Client: How does a small helical binder cover a greasy surface while also satisfying the charged side chains around it? That is the problem at this site on a toxin from Alphaproteobacteria.

The target sequence, possibly one domain of the toxin: MTKQSYVLSHEAGLDLAEIEDYTAHEWGDAQAESYIRALFLAFEKLARNPQLGRRCSDVPGPFLVYGVGRHLIIYRFQEARDRLEILNVLHPSMDIAARMKQALDRRKQQ

The starting minibinder: GLTPEEIFAEKIAGLDELMARMRREGFPADEIQLVAQLRMIVAHKRDEYRNGEITEAEVRHEMAGARNNLDRLQVLVREEVEASQ

The two are predicted to dock like this:
Amino acid sequence: MTKQSYVLSHEAGLDLAEIEDYTAHEWGDAQAESYIRALFLAFEKLARNPQLGRRCSDVPGPFLVYGVGRHLIIYRFQEARDRLEILNVLHPSMDIAARMKQALDRRKQQ
Amino acid sequence: GLTPEEIFAEKIAGLDELMARMRREGFPADEIQLVAQLRMIVAHKRDEYRNGEITEAEVRHEMAGARNNLDRLQVLVREEVEASQ
Repeated sequence: MTKQSYVLSHEAGLDLAEIEDYTAHEWGDAQAESYIRALFLAFEKLARNPQLGRRCSDVPGPFLVYGVGRHLIIYRFQEARDRLEILNVLHPSMDIAARMKQALDRRKQQ
Repeated sequence: GLTPEEIFAEKIAGLDELMARMRREGFPADEIQLVAQLRMIVAHKRDEYRNGEITEAEVRHEMAGARNNLDRLQVLVREEVEASQ
């Protein structure tokens, strides 16, 4: 079978930067590098086997969830492009309300 | 107090109602997606509970953060809608 590729959404890239910064602050650069590498390996694993994740019960749409360490990888398969898209890397304790306030503030400044 | 299933149902219903209101009010898709992220987290924890992967005590601890986020999201959206009227 040919190797499947994946893409990161803009939001997933921002999530990874936040995780790297937080992990480096809490446990040092070496630990942050190792953890980020583990996340990228998981993305490659999902690209080869998209069915490893599970659908959340009663959540509509093509979204799948796969756990790595303390994070949840949210992804979908883009059938029109025959590739997997990593949508977000979430932590259950993340401050989603703060992210919403930032988004609203950006719209008002534009 | 509420059982774990009642906690999950309450949070999911609140998030679904919030997203429906945001769609009706014309919020950008990326902002609605943030609320959907919280819904995915809550639904995932419910599935873990139903699968016996976490306990009732763990549900109560972990869902305190989701409650705070939902309450704050509801205020932010309400204020934005009122500012645009």

Consultant: The site combines nonpolar strand and helix surfaces with loops bearing aspartates and arginines, so both shape and charge are in play. Every structure and binding effect here, however believable, is computed rather than measured. Each variant is built on and compared with the incumbent, the best design so far. Swaps are always in the binder.

Client: What does Q33F do in helix 2?

Consultant: It scores above the start and becomes the incumbent. Glutamine has no steady partner, whereas phenylalanine rests against target F63, probably burying more nonpolar surface.

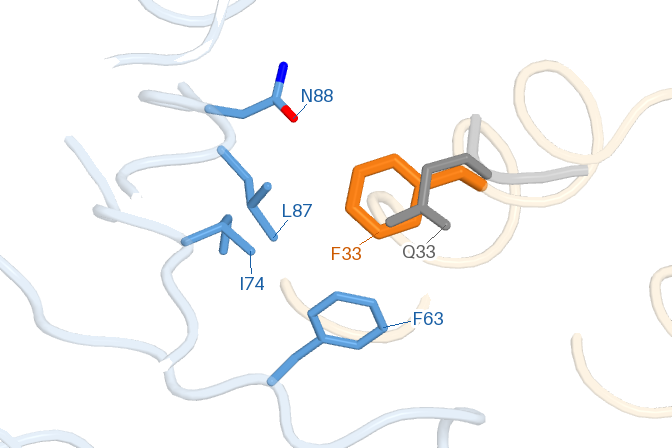
Q33F near target F63, I74, L87 and N88, with the old side chain gray, the new one orange and target residues blue. The close-ups each come from a single predicted structure, whose polar contacts are dashed; the text counts only contacts that most of the models share.

Client: And E80A, in helix 3?

Consultant: It scores level with the incumbent and is not kept. Alanine still touches target L104 but gives up the salt bridges to target R107 and K108. Those may be worth little, as is common when water competes for the charges.

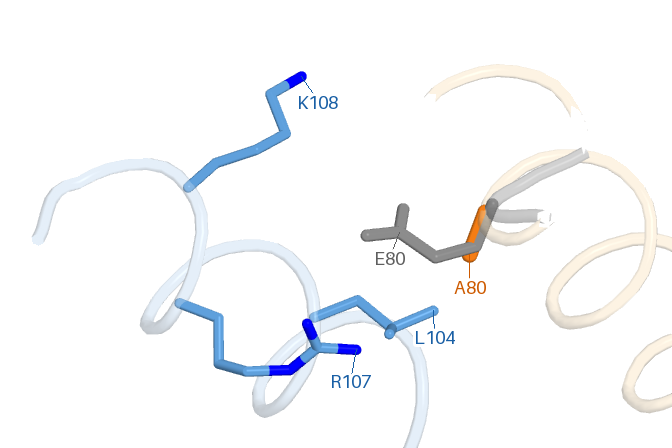
E80A beside target L104, R107 and K108.

Client: What about R72L, on the same helix?

Consultant: That swap is predicted to destabilize the complex. Leucine keeps the contact with target A97 but cannot replace arginine's salt bridge to target D95. This charge pair seems to matter, although some contacts elsewhere also disappear.

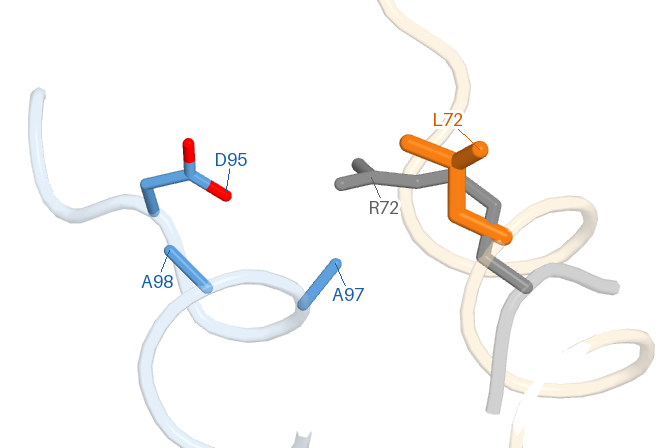
R72L beside target D95, A97 and A98.

Client: Suppose L38M, D47N and E80M come together?

Consultant: The variant ties in silico, so the incumbent stays. M38 meets target I96 as leucine does, while N47 lets go of target R54. M80 lies against target L104, R107 and K108 without salt bridges. The changes may be individually minor or may cancel.

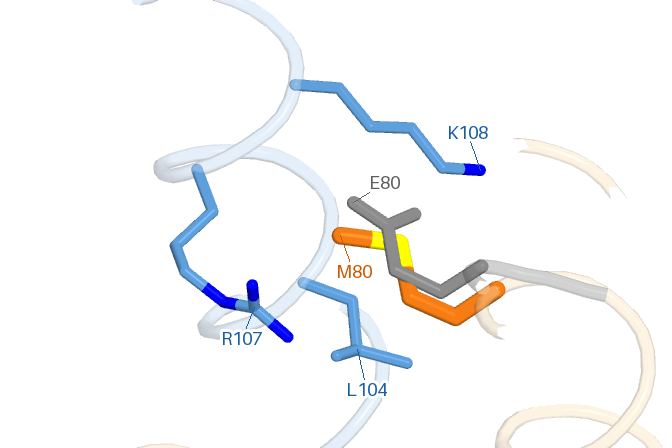
E80M beside target L104, R107 and K108.

Client: How do E31V, D47N and L73K fare?

Consultant: They score far below the incumbent, and the binder cannot be placed reliably. Valine cannot make E31's salt bridge to target R107, and lysine brings charge where L73 nestles against target I96, A97 and M100. Either could be costly; D47N is less suspect, having appeared in a neutral variant.

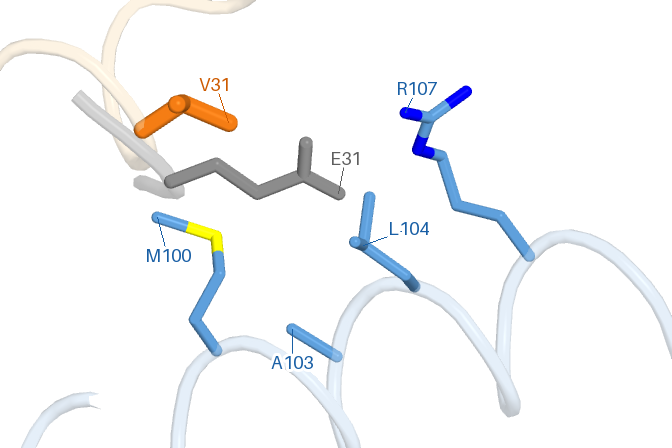
E31V near target M100, A103, L104 and R107, with the variant laid onto the earlier design's pose.

Client: And L73Y alone?

Consultant: By the model, it is far less likely to bind. No trustworthy arrangement emerges, so tyrosine's contacts are unknown. I infer that the patch formed by target I96, A97 and M100 suits a compact nonpolar side chain, leaving little room for a ring with a hydroxyl.

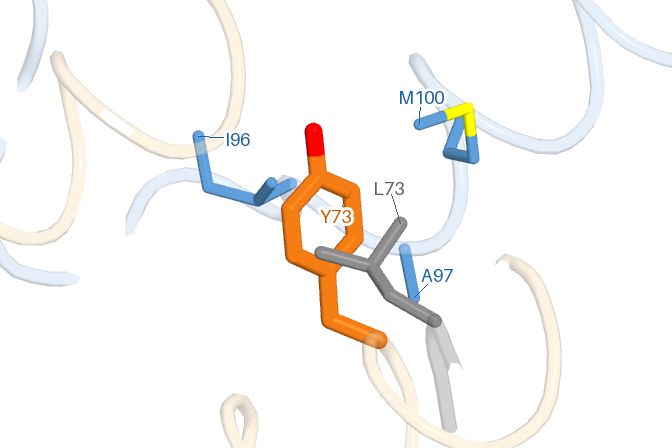
L73Y beside target I96, A97 and M100.

Client: What happens with P28E, R39H and D47Y?

Consultant: This variant underperforms heavily in silico, and its position on the target is uncertain. In the incumbent, loop residue P28 touches target R107, R39 pairs with target D58, and D47 meets target R54. Mostly neutral histidine is probably a poor partner for aspartate, but the blame cannot be divided.

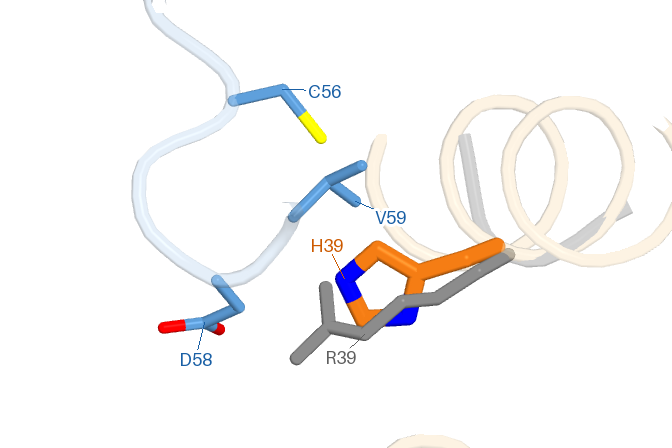
R39H near target C56, D58 and V59, with the variant laid onto the earlier design's pose.

Client: What about K45S, E48L and E80A?

Consultant: Together they are predicted to stabilize the complex, and all join F33 in the new incumbent. In helix 2, serine gives up lysine's contact with target P92, while L48 lies against target R70, where glutamate has no steady contact. A80 retains target L104. Binder H44 also gains a hydrogen bond to the backbone of target G69. Since E80A alone is neutral, the helix 2 swaps are the likelier cause, though neither is isolated.

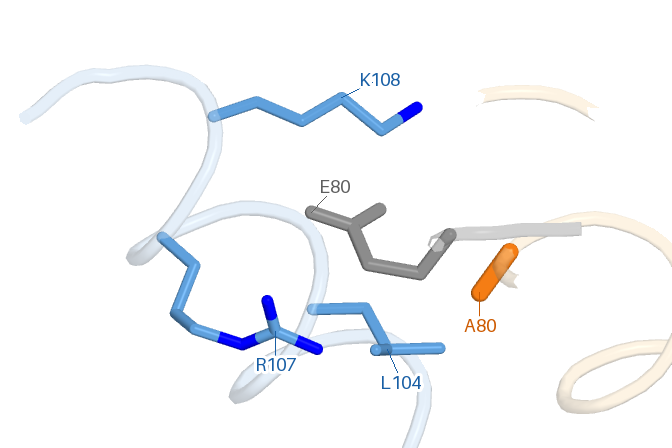
E80A beside target L104, R107 and K108.

Client: How do Q37D, H61E and V75A compare with that?

Consultant: They score below it. Aspartate still touches target L90 but loses glutamine's hydrogen bond to target N88, and brings charge near nonpolar surface. Binder positions 61 and 75, in helix 3, have no steady target contact before or after, so Q37D is the leading suspect, without proof.

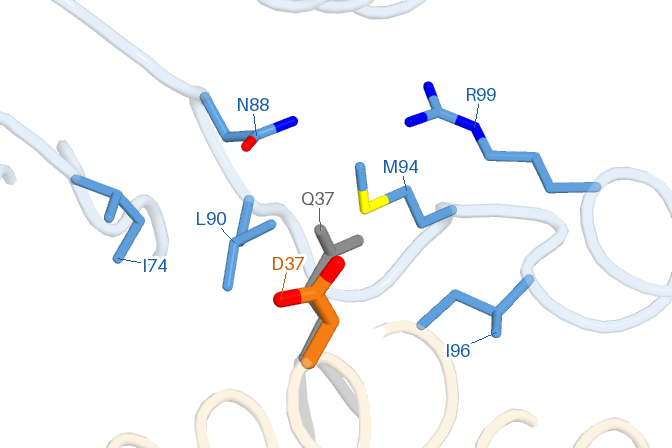
Q37D among target I74, N88, L90 and I96.

Client: And M40I, H44R and L48A, all in helix 2?

Consultant: The model makes this variant less likely to bind. Position 40 loses target I74, and A48 hardly reaches target R70. R44 drops the backbone hydrogen bond and puts positive charge near that same arginine, whose salt bridge with binder E58 disappears. Repulsion and thinner packing may both contribute.

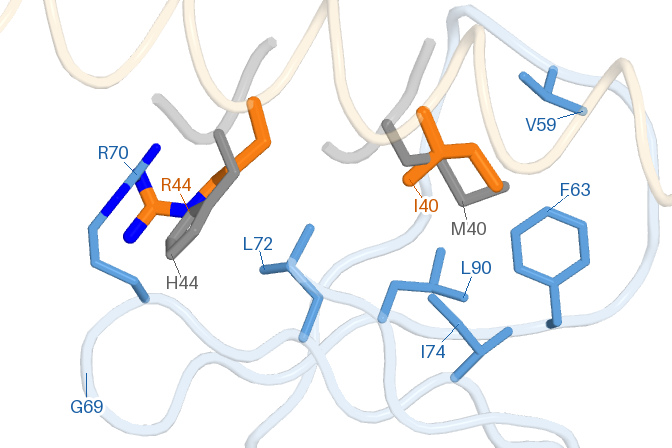
M40I and H44R among target V59, G69, R70, L72, I74 and L90.

Client: What does M22W do in helix 1?

Consultant: It leaves predicted stability about the same and is not adopted. Either side chain rests on target M100, so the extra bulk appears to add little.

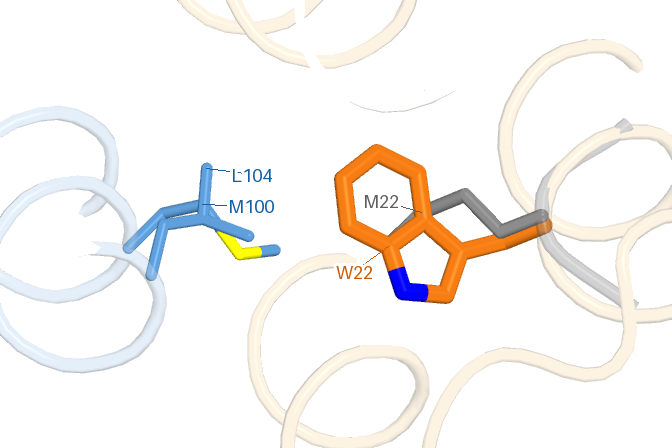
M22W beside target M100 and L104.

Client: What of I41Y, H44L and R72F?

Consultant: They are predicted to destabilize the complex severely. I41 spans target L90, P92 and M94, but tyrosine keeps only the proline. L44 loses the hydrogen bond to target G69, and F72 the salt bridge to target D95. That echoes R72L, although any of these swaps could share the cost.

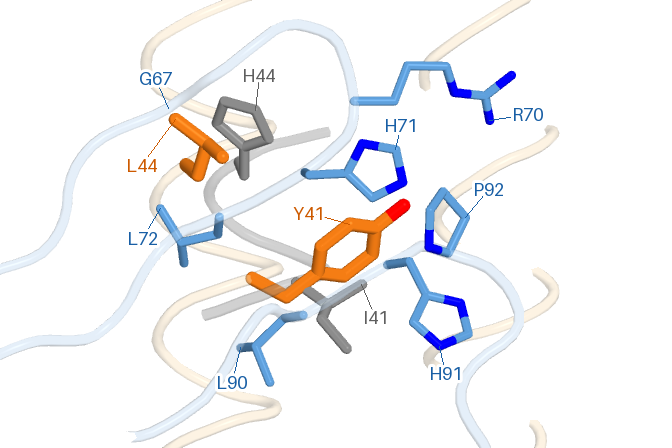
I41Y and H44L among target R70, L72, L90 and P92.

Client: And A36F, H44V and L48Y?

Consultant: That combination underperforms in silico. F36 reaches target F63, but binder F33 loses target F63 and I74, so the rings may compete for space. V44 cannot make histidine's hydrogen bond, and position 48 moves from target R70 to L72. Binder Q37 also loses its hydrogen bond, suggesting a broader rearrangement.

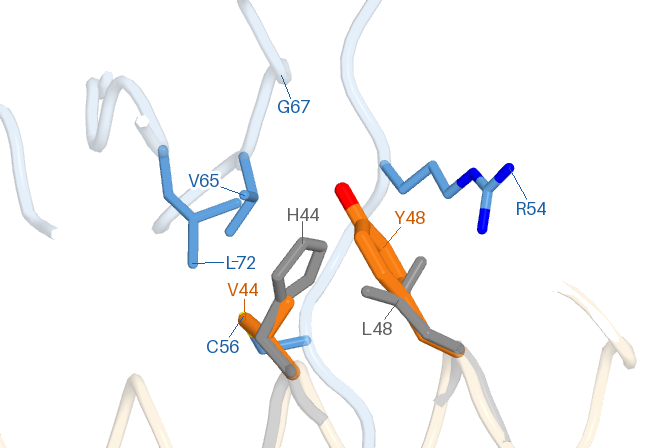
H44V and L48Y near target R54, V65 and L72, with the old binder laid onto the new pose.

Client: How does R23M fare?

Consultant: It scores about even, and the incumbent stands. Both side chains only graze target P60 from helix 1, so there is probably little to gain or lose.

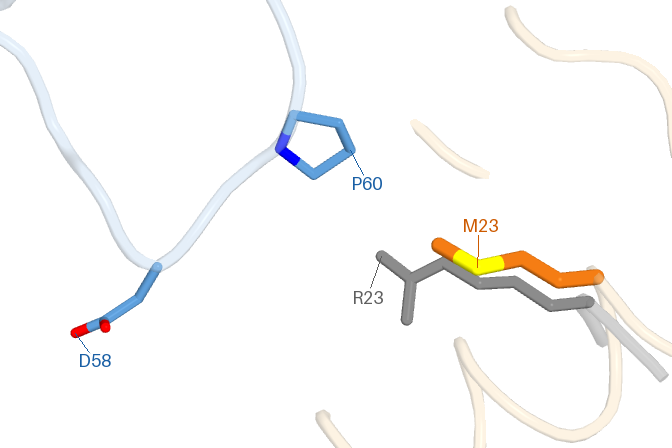
R23M near target D58 and P60.

Client: What about L76T?

Consultant: By the model, it is about as likely to bind, and is not carried forward. Leucine sits against target A97, M100 and K101, whereas threonine only skims that helix. The contacts do not explain why this loss is tolerated.

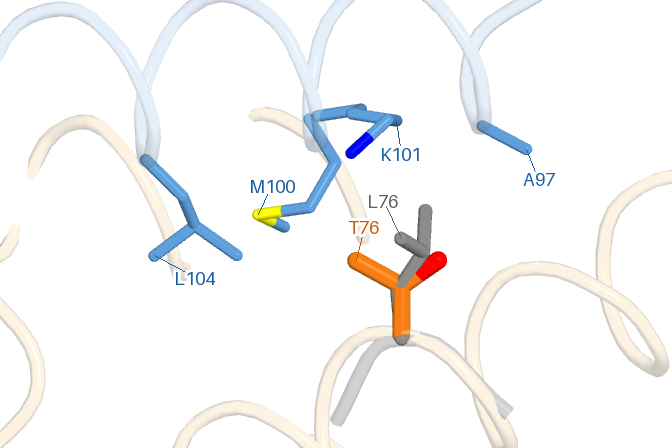
L76T beside target A97, M100, K101 and L104.

Client: And H44W?

Consultant: It matches the incumbent in silico without replacing it. Tryptophan exchanges contact with target R70 for G67, while keeping target L72 and the hydrogen bond to the target G69 backbone. Both rings carry an NH donor, which may be what this position needs. The arginine, leucine and valine variants lack that bond, though each includes other swaps.

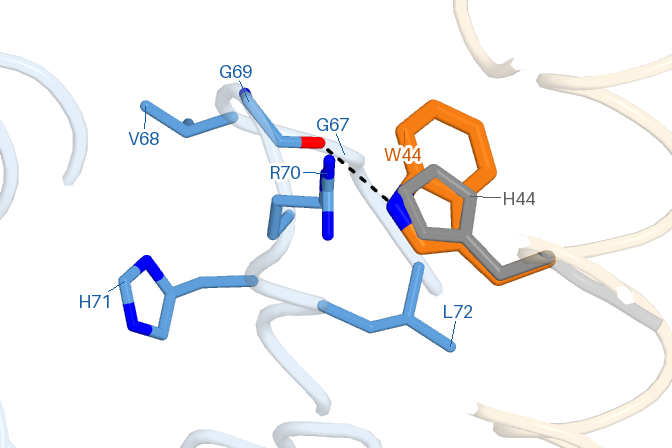
H44W among target G67, G69, R70 and L72.

Client: Suppose L34Q, Q37T and M40I are combined?

Consultant: The result scores below the incumbent. Q34 keeps target M100 but loses R99, T37 lacks the hydrogen bond to target N88, and I40 trades target I74 for F63. Changes at binder positions 37 and 40 recur in lower-scoring variants, but never alone.

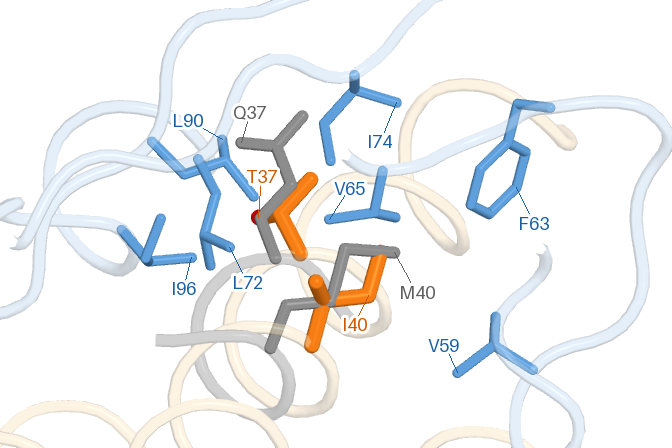
M40I and Q37T among target V59, F63, I74 and L90.

Client: What does T3S do?

Consultant: Predicted binding is essentially unchanged, and so the incumbent remains. Neither side chain engages the target from this loop near the binder's N terminus.

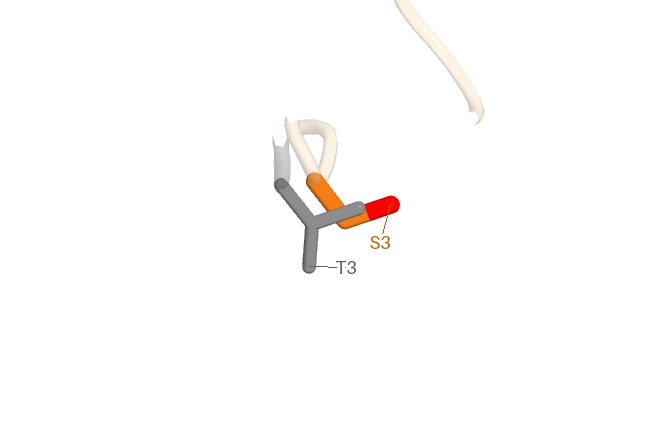
T3S, with no target residue close enough to be drawn.

Client: And V35M, Q37E and L73F?

Consultant: This variant scores far below the incumbent. Position 35 is barely in contact before or after. E37 retains target L90 but loses the hydrogen bond to target N88, while F73 keeps target I96 and M100 but loses A97. A poorly fitting ring would agree with L73Y, though its share is not isolated here.

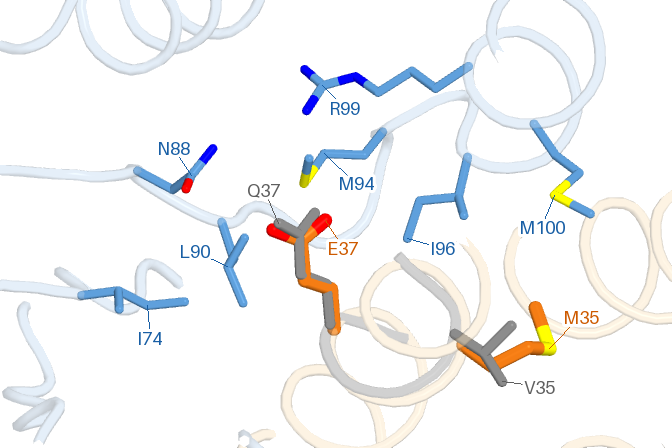
Q37E and V35M among target N88, L90, I96 and M100.

Client: Which design is best overall?

Consultant: The one carrying Q33F, K45S, E48L and E80A. It far outperforms the start in silico, and its interface is confidently predicted.

Its sequence: GLTPEEIFAEKIAGLDELMARMRREGFPADEIFLVAQLRMIVAHSRDLYRNGEITEAEVRHEMAGARNNLDRLQVLVREAVEASQ

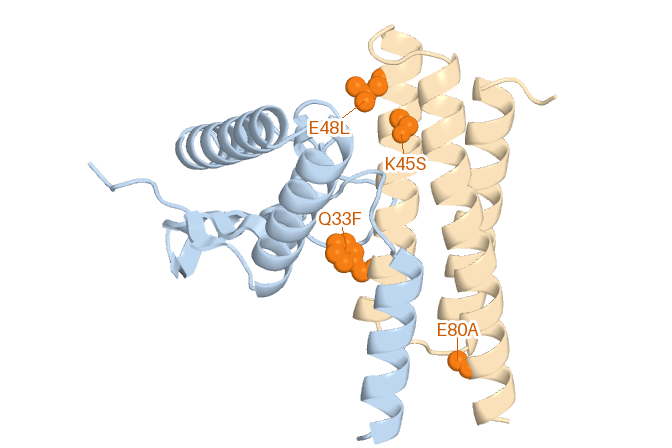
The whole final complex, with the target pale blue, the binder pale orange and side chains that differ from the start as orange spheres.

Client: So what does this target want from a binder?

Consultant: The predictions favor a nonpolar face on helix 2: an aromatic ring at 33 against target F63, M40 and I41 over target L90, and L48 alongside target R70. Polar partners sit within that face, with Q37 bonding to target N88 and a ring NH at 44 to the backbone of target G69. Apart from Q33F and H44W, that evidence comes from combined swaps.

On helix 3, single swaps support leucine at 73 against target I96, A97 and M100, and arginine at 72 opposite target D95. Binder E31 and R39, paired with target R107 and D58, also look worth keeping, with less certainty. Binder positions 3, 22, 23, 76 and 80 tolerate the single swaps tried.

The predictions argue against rings or charge at 73, removing the positive charge at 72 and, more tentatively, acidic or shortened side chains at 37 or a positive charge at 44 beside target R70.